# A minibinder against a Sel1 repeat protein

The target was a Sel1 repeat family protein from Sulfuriferula nivalis, possibly a single domain of it. Its site ran from Tyr73 to Ile109 and was mostly helical, with exposed methionines and other nonpolar side chains among polar ones such as Asn85, Lys99 and Glu106.

Target sequence: MGWTLTLYQQSATQGYAPAQFQLGIMYDFGKGVQQDYVKAMNWYQKAADQGIAGAQNNLGFIYAKGKGVPQDYIQAMKWYMLAVNNGFTPAMQNMQNIKQLGVAVENGI

The starting design, and first parent, was a three-helix minibinder of 94 residues: MEELYRIARRLRRAHREKYRRRKRVLRRKRRRIRRSGDLSEEEREERLRKVERVEKFYDAMYDLMMDQFREIEESDDPEKILKKIKVIAMFLKL

The two are predicted to dock like this:
């Protein structure tokens, strides 16, 4: 595990987006490192800026759940929509879930 | 290319109409809450805050989707436009 972390850190620091995405996952779930949502978000952001749709989706999820940041459904929707546009179709279900939350709140009024 | 833009304009029109309908529903709910004799002042205020939160959410979602339609209008790449149309259509589905 320490070898894997070192290799990903070296590649990610040099700007390799797949490694940045993998580091994001590692910090997001505490795989081989202590879980750290701030570090996860920072690495996901770098990968997402380079068009990694999985990272865009995972940023959306971070905002949708308020993992280490205040919950923000609008920011989540922006990242999810970008992920879908870049070919990560599963993010569409996440967008629909947020839409349905709004409808449910309206109906409860 | 013109067909894709027509499809996008139809979707935009449907989205705008859905949004206007939701705003009318919220206006009616707000009016009903304000006139209610069955609610305490605290209950009335709580429900009005919920209406405001839902309204802000619908307004933000409307603007987000209108940005997508604008991106279609500004694009001349038919593959990119088609992909956006599909995403928009899926999002607008009931």
């Amino acid at each position: 595990m320490g070898w894997t972390l070192t290799l990903y850190q070296q590649s990610a620091t040099q700007g390799y987006a797949p490694a940045q995405f993998q580091l994001g996952i590692m910090y997001d779930f505490g795989k081989g490192v202590q879980q750290d949502y701030v570090k996860a978000m920072n690495w996901y952001q770098k990968a997402a800026d380079q068009g990694i749709a999985g990272a865009q989706n995972n940023l959306g999820f971070i905002y949708a759940k308020g993992k280490g940041v205040p919950q923000d459904y609008i920011q989540a929707m922006k990242w999810y929509m970008l992920a879908v546009n870049n070919g990560f179709t599963p993010a569409m279900q996440n967008m629909q879930n947020i839409k349905q939350l709004g409808v449910a709140v309206e109906n409860g009024i | 290319m013109e067909e894709l833009y027509r499809i996008a304009r139809r979707l935009r029109r449907a989205h705008r109409e859905k949004y206007r309908r939701r705003k009318r529903v919220l206006r009616r709910k707000r009016r009903r809450i304000r006139r209610s004799g069955d609610l305490s002042e605290e209950e009335r205020e709580e429900r009005l805050r919920k209406v405001e939160r839902v309204e802000k959410f619908y307004d933000a979602m409307y603007d987000l989707m209108m940005d997508q339609f604008r991106e279609i209008e500004e694009s001349d790449d038919p593959e990119k436009i088609l992909k956006k149309i599909k995403v928009i259509a899926m999002f607008l589905k009931l």

All structures and outcomes here were predicted by a model rather than measured, and real binding may differ. Mutations always refer to the binder, and each design was compared with its parent, the best design up to that point.

## The methionine patch and Lys99

The first design was L64R/L92G. Leu64, on helix 2, had packed against target Met77 and Met81, while Leu92, on helix 3, only grazed target Lys99. In this model, the pair appeared to leave the binder far worse at binding. Arg64 barely reached Met81, and binder Gln68 lost its hydrogen bond to target Asn85. A charge probably suited the methionines poorly, though glycine may also have loosened helix 3.

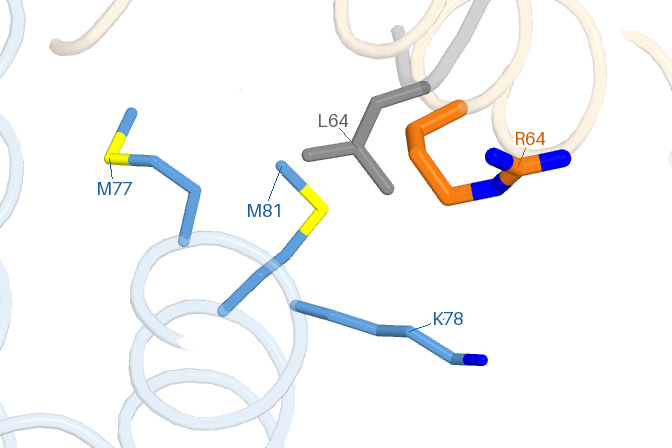
L64R beside target Met77, Lys78 and Met81, with the old side chain gray, the new one orange and target residues blue. Here and below, any dashes link polar atoms that lie close in one sampled model; the description keeps to bonds found in a majority of the models.

Y58F/F91Y exchanged two aromatics. Tyr58 had hydrogen-bonded to target Glu106, and Phe91 had packed among target Met77, Met92, Met95 and Lys99. Predicted affinity afterward was about unchanged, and the parent stayed. Phe58 gave up the hydrogen bond but lay against Gly102 and Val103, while Tyr91 kept Met77 and Lys99. Fresh packing on target Tyr73 and Ile74 may have offset the losses.

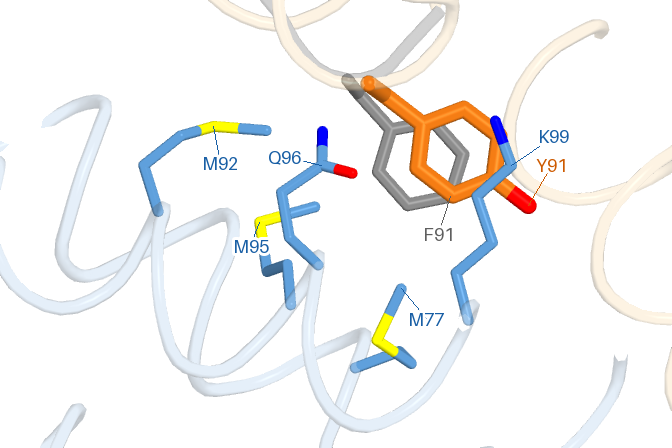
F91Y with target Met77, Met92, Met95, Gln96 and Lys99.

In V25A/L92F, both old residues were peripheral: Val25, on helix 1, brushed target Glu106, and Leu92 brushed target Lys99. The variant brought no real predicted gain or loss and was not kept. Ala25 and Phe92 remained just as marginal, which probably explains the indifference.

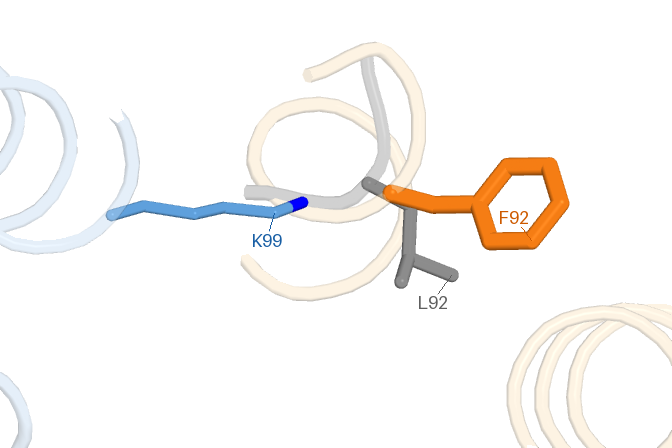
L92F near target Lys99.

## The target's C-terminal end and the adjoining helical face

R22I/K50Y replaced Arg22, on helix 1, which hardly touched target Val103, and Lys50, on helix 2, which packed on target Ile109. The short version was likely much worse binding. Ile22 made no lasting contact, Tyr50 only skimmed Val105, and binder Leu26 came off Glu106. A new hydrogen bond from Tyr58 to the target's Gly102 backbone apparently could not repay the lost packing.

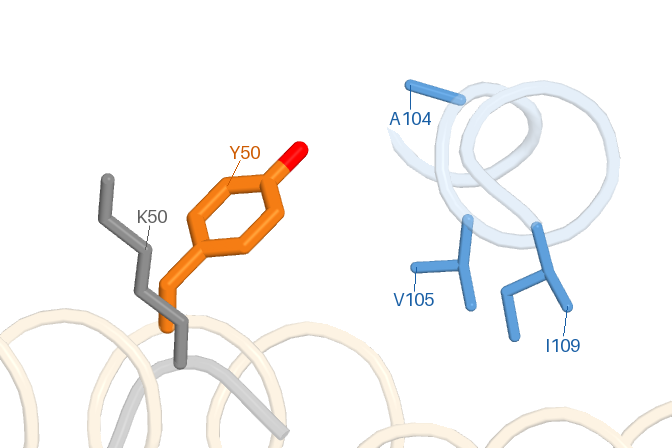
K50Y with target Ala104, Val105 and Ile109.

F57Y/L64Q altered Phe57, which rested on target Ile74, Ile98 and Gly102, and Leu64, over target Met77 and Met81. In this variant, predicted recognition of the target was far poorer than in the parent. The model could not place the binder reliably. Both mutations put polar groups against nonpolar surface, a plausible cost, but their shares could not be separated.

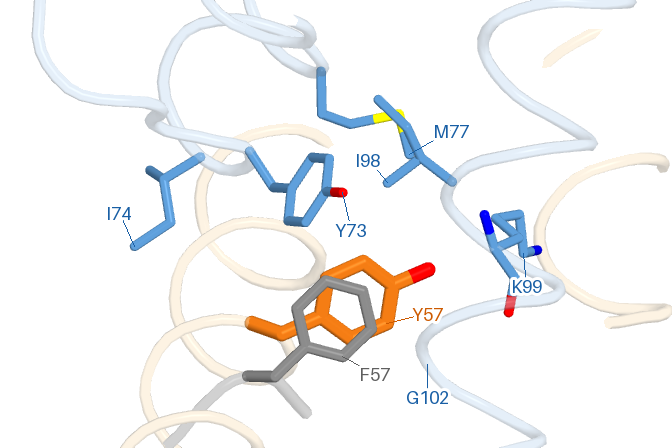
F57Y with target Tyr73, Ile74, Met77, Ile98, Lys99 and Gly102.

Next came V54A/V87I. Val54, on helix 2, had packed on target Val105 and Glu106, and Val87, on helix 3, on target Val84. Relative to the parent, predicted affinity was lowered. Ala54 scarcely reached Val105 and Ile109. Ile87 added contact with Asn85, although binder Gln68 lost its hydrogen bond there. Thinner packing at position 54 was a likely cost.

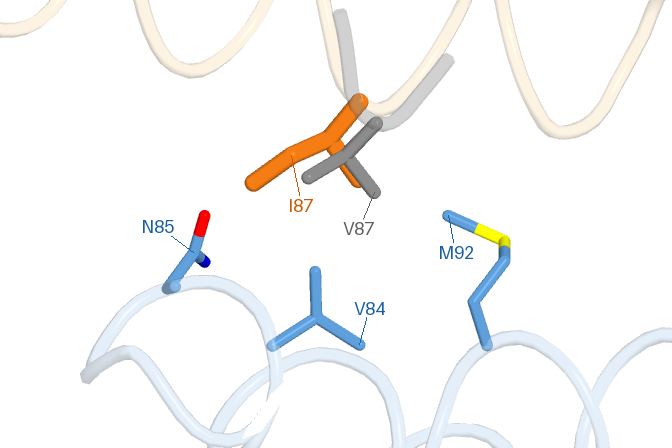
V87I with target Val84, Asn85 and Met92.

V54F/F91S enlarged Val54, beside target Val105 and Glu106, and shrank Phe91, which lay among the target's methionines and Lys99. In this model, the binder appeared to bind far less well, with no dependable placement. Serine could hardly have filled the ring's space, and Phe54 may have crowded the target helix.

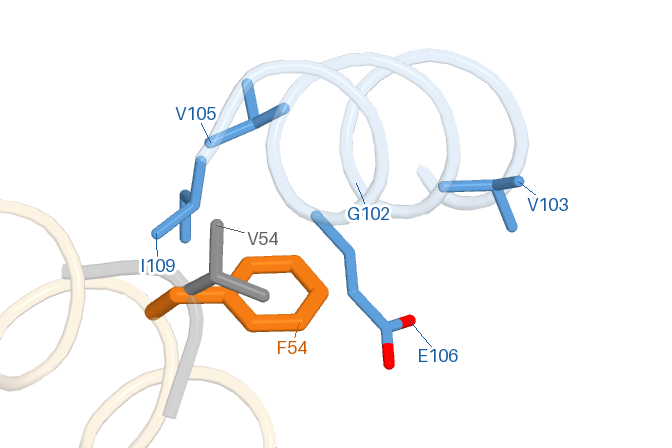
V54F with target Gly102, Val103, Val105, Glu106 and Ile109.

K29M/V54Y changed Val54 again, along with Lys29 on helix 1, which hydrogen-bonded to the target's Glu106 backbone and packed on Ile109. Computed affinity afterward was reduced. Met29 kept only Ile109. Tyr54 lay on Gly102 and hydrogen-bonded to Glu106, but binder Leu26 and Tyr58 lost their packing and hydrogen bond, respectively, with Glu106, and Lys50 left Ile109. The large ring may have displaced its neighbors.

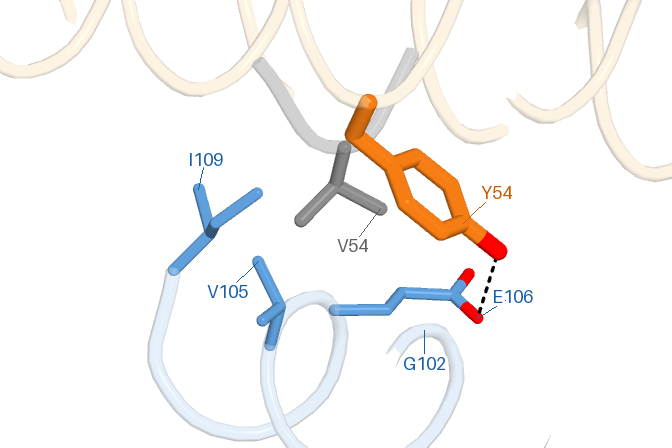
V54Y with target Gly102, Val105, Glu106 and Ile109.

V51N/K84F replaced Val51, on helix 2 against target Ile109, and Lys84, on helix 3 and just touching target Asn85. The variant was dropped, since it was predicted to bind worse. Both new residues made much the same contacts as the old, so these did not explain the result. An amide may simply have been a poorer partner for isoleucine.

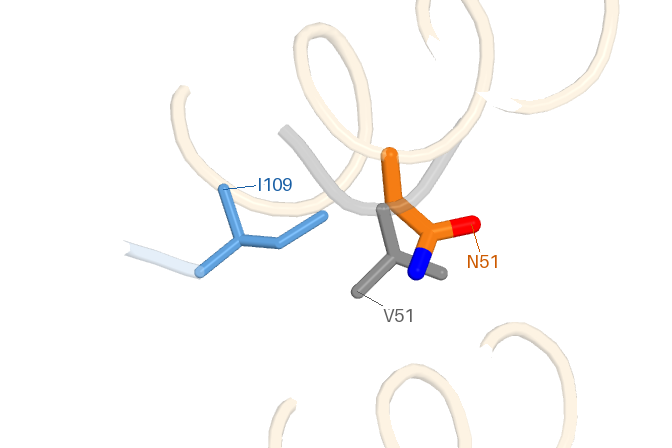
V51N next to target Ile109.

V54A/L64K trimmed Val54, on target Val105 and Glu106, and put a charge in place of Leu64, on target Met77 and Met81. The likely result was far worse binding, and no trustworthy arrangement emerged. V54A had done less predicted harm when paired with V87I, which suggested that lysine, like arginine, was ill suited to the methionines.

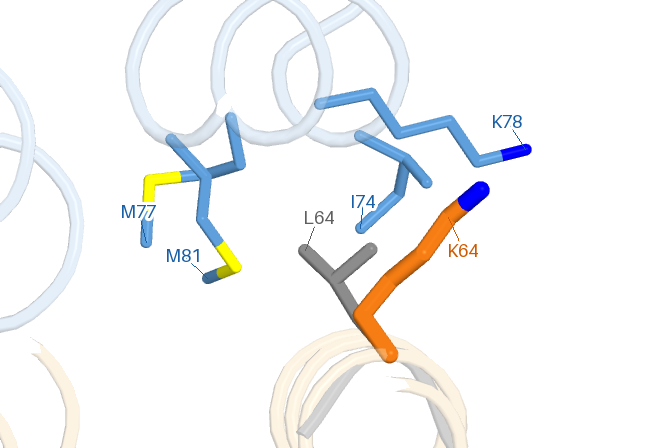
L64K with target Ile74, Met77, Lys78 and Met81, the variant laid onto the parent's pose.

## Around Glu106 and Met81

V25R/R47N changed two fringe residues: Val25 had barely met target Glu106, and Arg47, on helix 2, had barely met target Ile109. Predicted recognition of the target was improved over the parent, and this design became the new parent. Arg25 formed a salt bridge with Glu106, while Asn47 stayed marginal. The charge pair was the likeliest reason, since arginine could reach a carboxylate that valine and alanine only brushed, but neither mutation was tried alone.

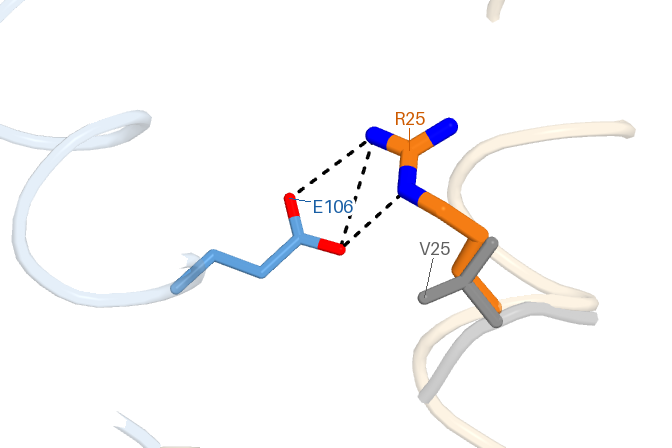
V25R beside target Glu106.

Consider L26K/Q68F. Leu26, on helix 1, had packed on target Glu106, and Gln68, on helix 2, had touched target Met81 and hydrogen-bonded to Asn85. Relative to the new parent, expected affinity was sharply lowered. Lys26 held no stable contact, Phe68 kept only Met81, and binder Phe57 slipped off Lys99 and Gly102. Binder Arg22 gained a salt bridge with Glu106, but this apparently could not replace the lost contacts.

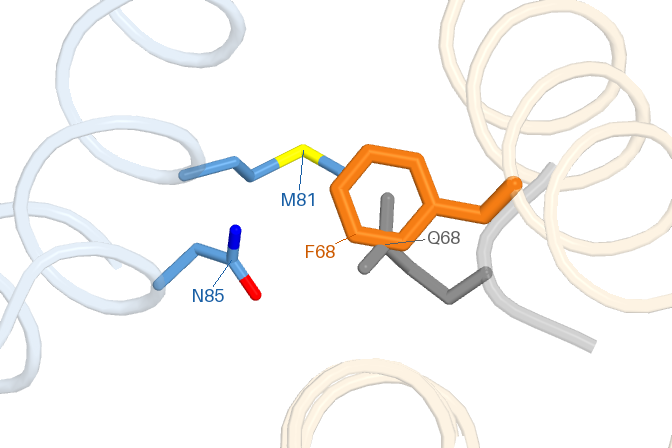
Q68F with target Met81 and Asn85.

K29Y/L64W introduced two large rings. Lys29 had bonded to the target's Glu106 backbone and packed on Glu106 and Ile109, while Leu64 lay across target Met77, Lys78 and Met81. In this model, the binder appeared much worse at binding, and its position became uncertain. Tryptophan may have been too bulky, or the lysine's contacts may have been missed.

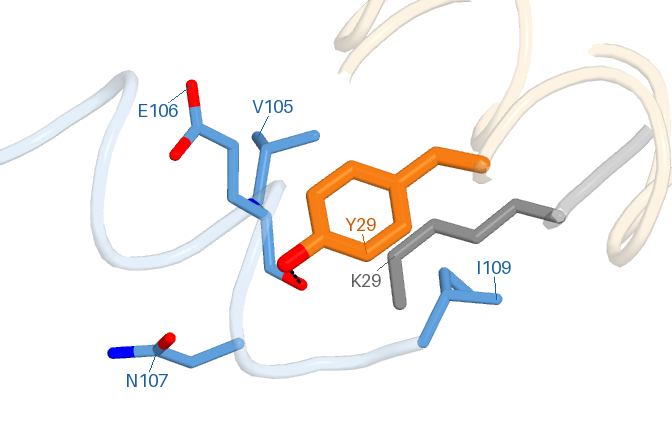
K29Y with target Val105, Glu106, Asn107 and Ile109.

## The helix from Ile74 to Asn85

L64F/V87I enlarged Leu64, on target Met77, Lys78 and Met81, and Val87, on target Val84. Predicted affinity afterward was improved, and both mutations were carried into the next parent. Phe64 extended its reach to Ile74, and Ile87 spanned Met81, Val84 and Asn85. Binder Phe57 gained Tyr73 while leaving Lys99, and the backbone of Phe91 bonded to Gln96. Fuller nonpolar coverage, from either mutation or both, probably outweighed the hydrogen bonds lost by binder Lys29 and Gln68.

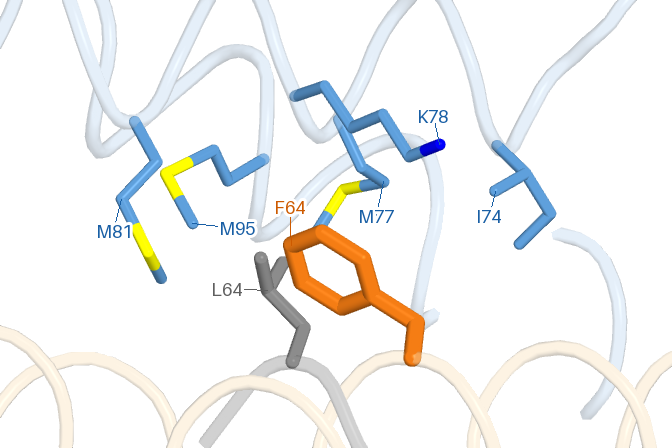
L64F with target Ile74, Met77, Lys78, Met81 and Met95.

A60V/D63N changed two helix 2 residues: Ala60, which packed on target Ile74, and Asp63, which had no regular target contact. The variant was dropped, with far worse predicted binding. The binder shifted, Val60 moved onto Lys78, and Asn63 still made no steady contact. Binder Val54 and Phe57 lost packing, and Arg22 came near the like-charged target Lys99. The branched valine may have been too large for a close approach to Ile74.

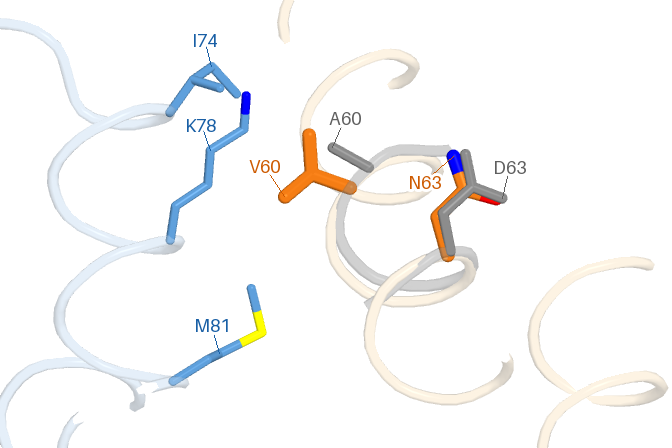
A60V/D63N with target Ile74, Lys78 and Met81, the old binder laid onto the new pose.

N47R/Q68L restored arginine in place of Asn47, which grazed target Ile109, and replaced Gln68, which now only packed on target Met81. In short, binding was likely much worse, and the parent stayed. Arg47 found no steady partner, Leu68 kept Met81, and binder Phe91 lost its packing on Met92 and its backbone bond to Gln96. The local contacts did not explain so large a fall, and the result left open that Asn47 had helped earlier.

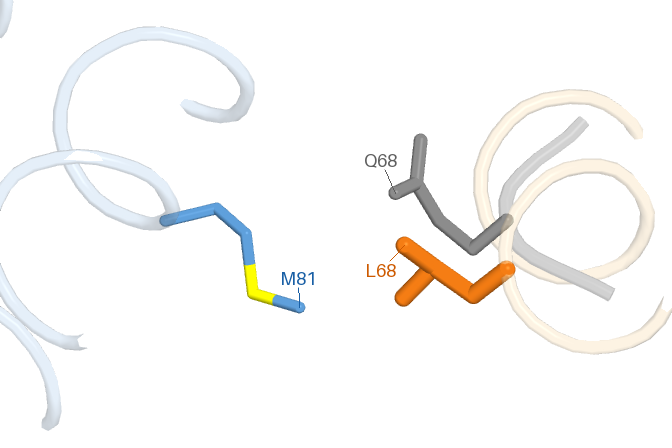
Q68L against target Met81.

## The whole interface

The best design carried V25R/R47N/L64F/V87I. It had a confidently modelled interface and was predicted to bind far better than the start.

Its sequence: MEELYRIARRLRRAHREKYRRRKRRLRRKRRRIRRSGDLSEEEREENLRKVERVEKFYDAMYDFMMDQFREIEESDDPEKILKKIKIIAMFLKL

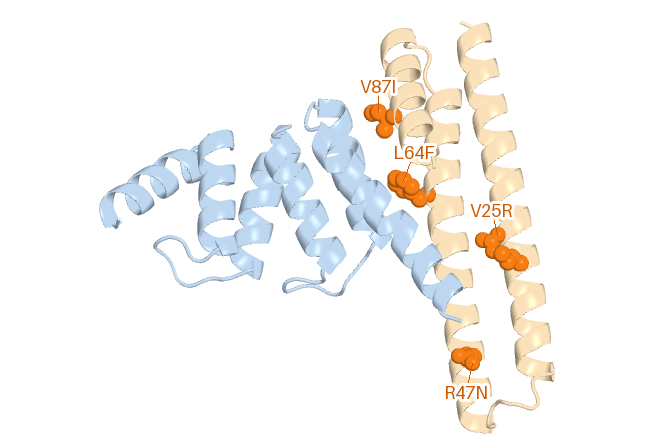
The final complex, with the target pale blue, the binder pale orange and side chains that differ from the start as orange spheres.

The predictions favored a continuous nonpolar face over the target's Ile74, Met77, Met81, Val84, Met92 and Met95. On the binder this meant phenylalanine at 64, isoleucine at 87, methionine at 61 and an aromatic at 91, with Phe57 against target Tyr73, Ile98 and Gly102. Small residues suited the close approaches: Ala60 on target Ile74, and Val54 on target Val105 and Glu106.

Around target Glu106, they favored Arg25 for a salt bridge, Leu26 and Lys29 for packing, and a ring at 58, whose hydroxyl seemed dispensable. Binder Lys50 and Val51 covered target Ile109, and Gln68 and Asn47 were best retained.

The predictions disfavored designs with charged or polar residues or tryptophan at 64, alanine or aromatics at 54, valine at 60, serine at 91, or large nonpolar residues at 68. Because every mutation came with a partner, these preferences remained inferences.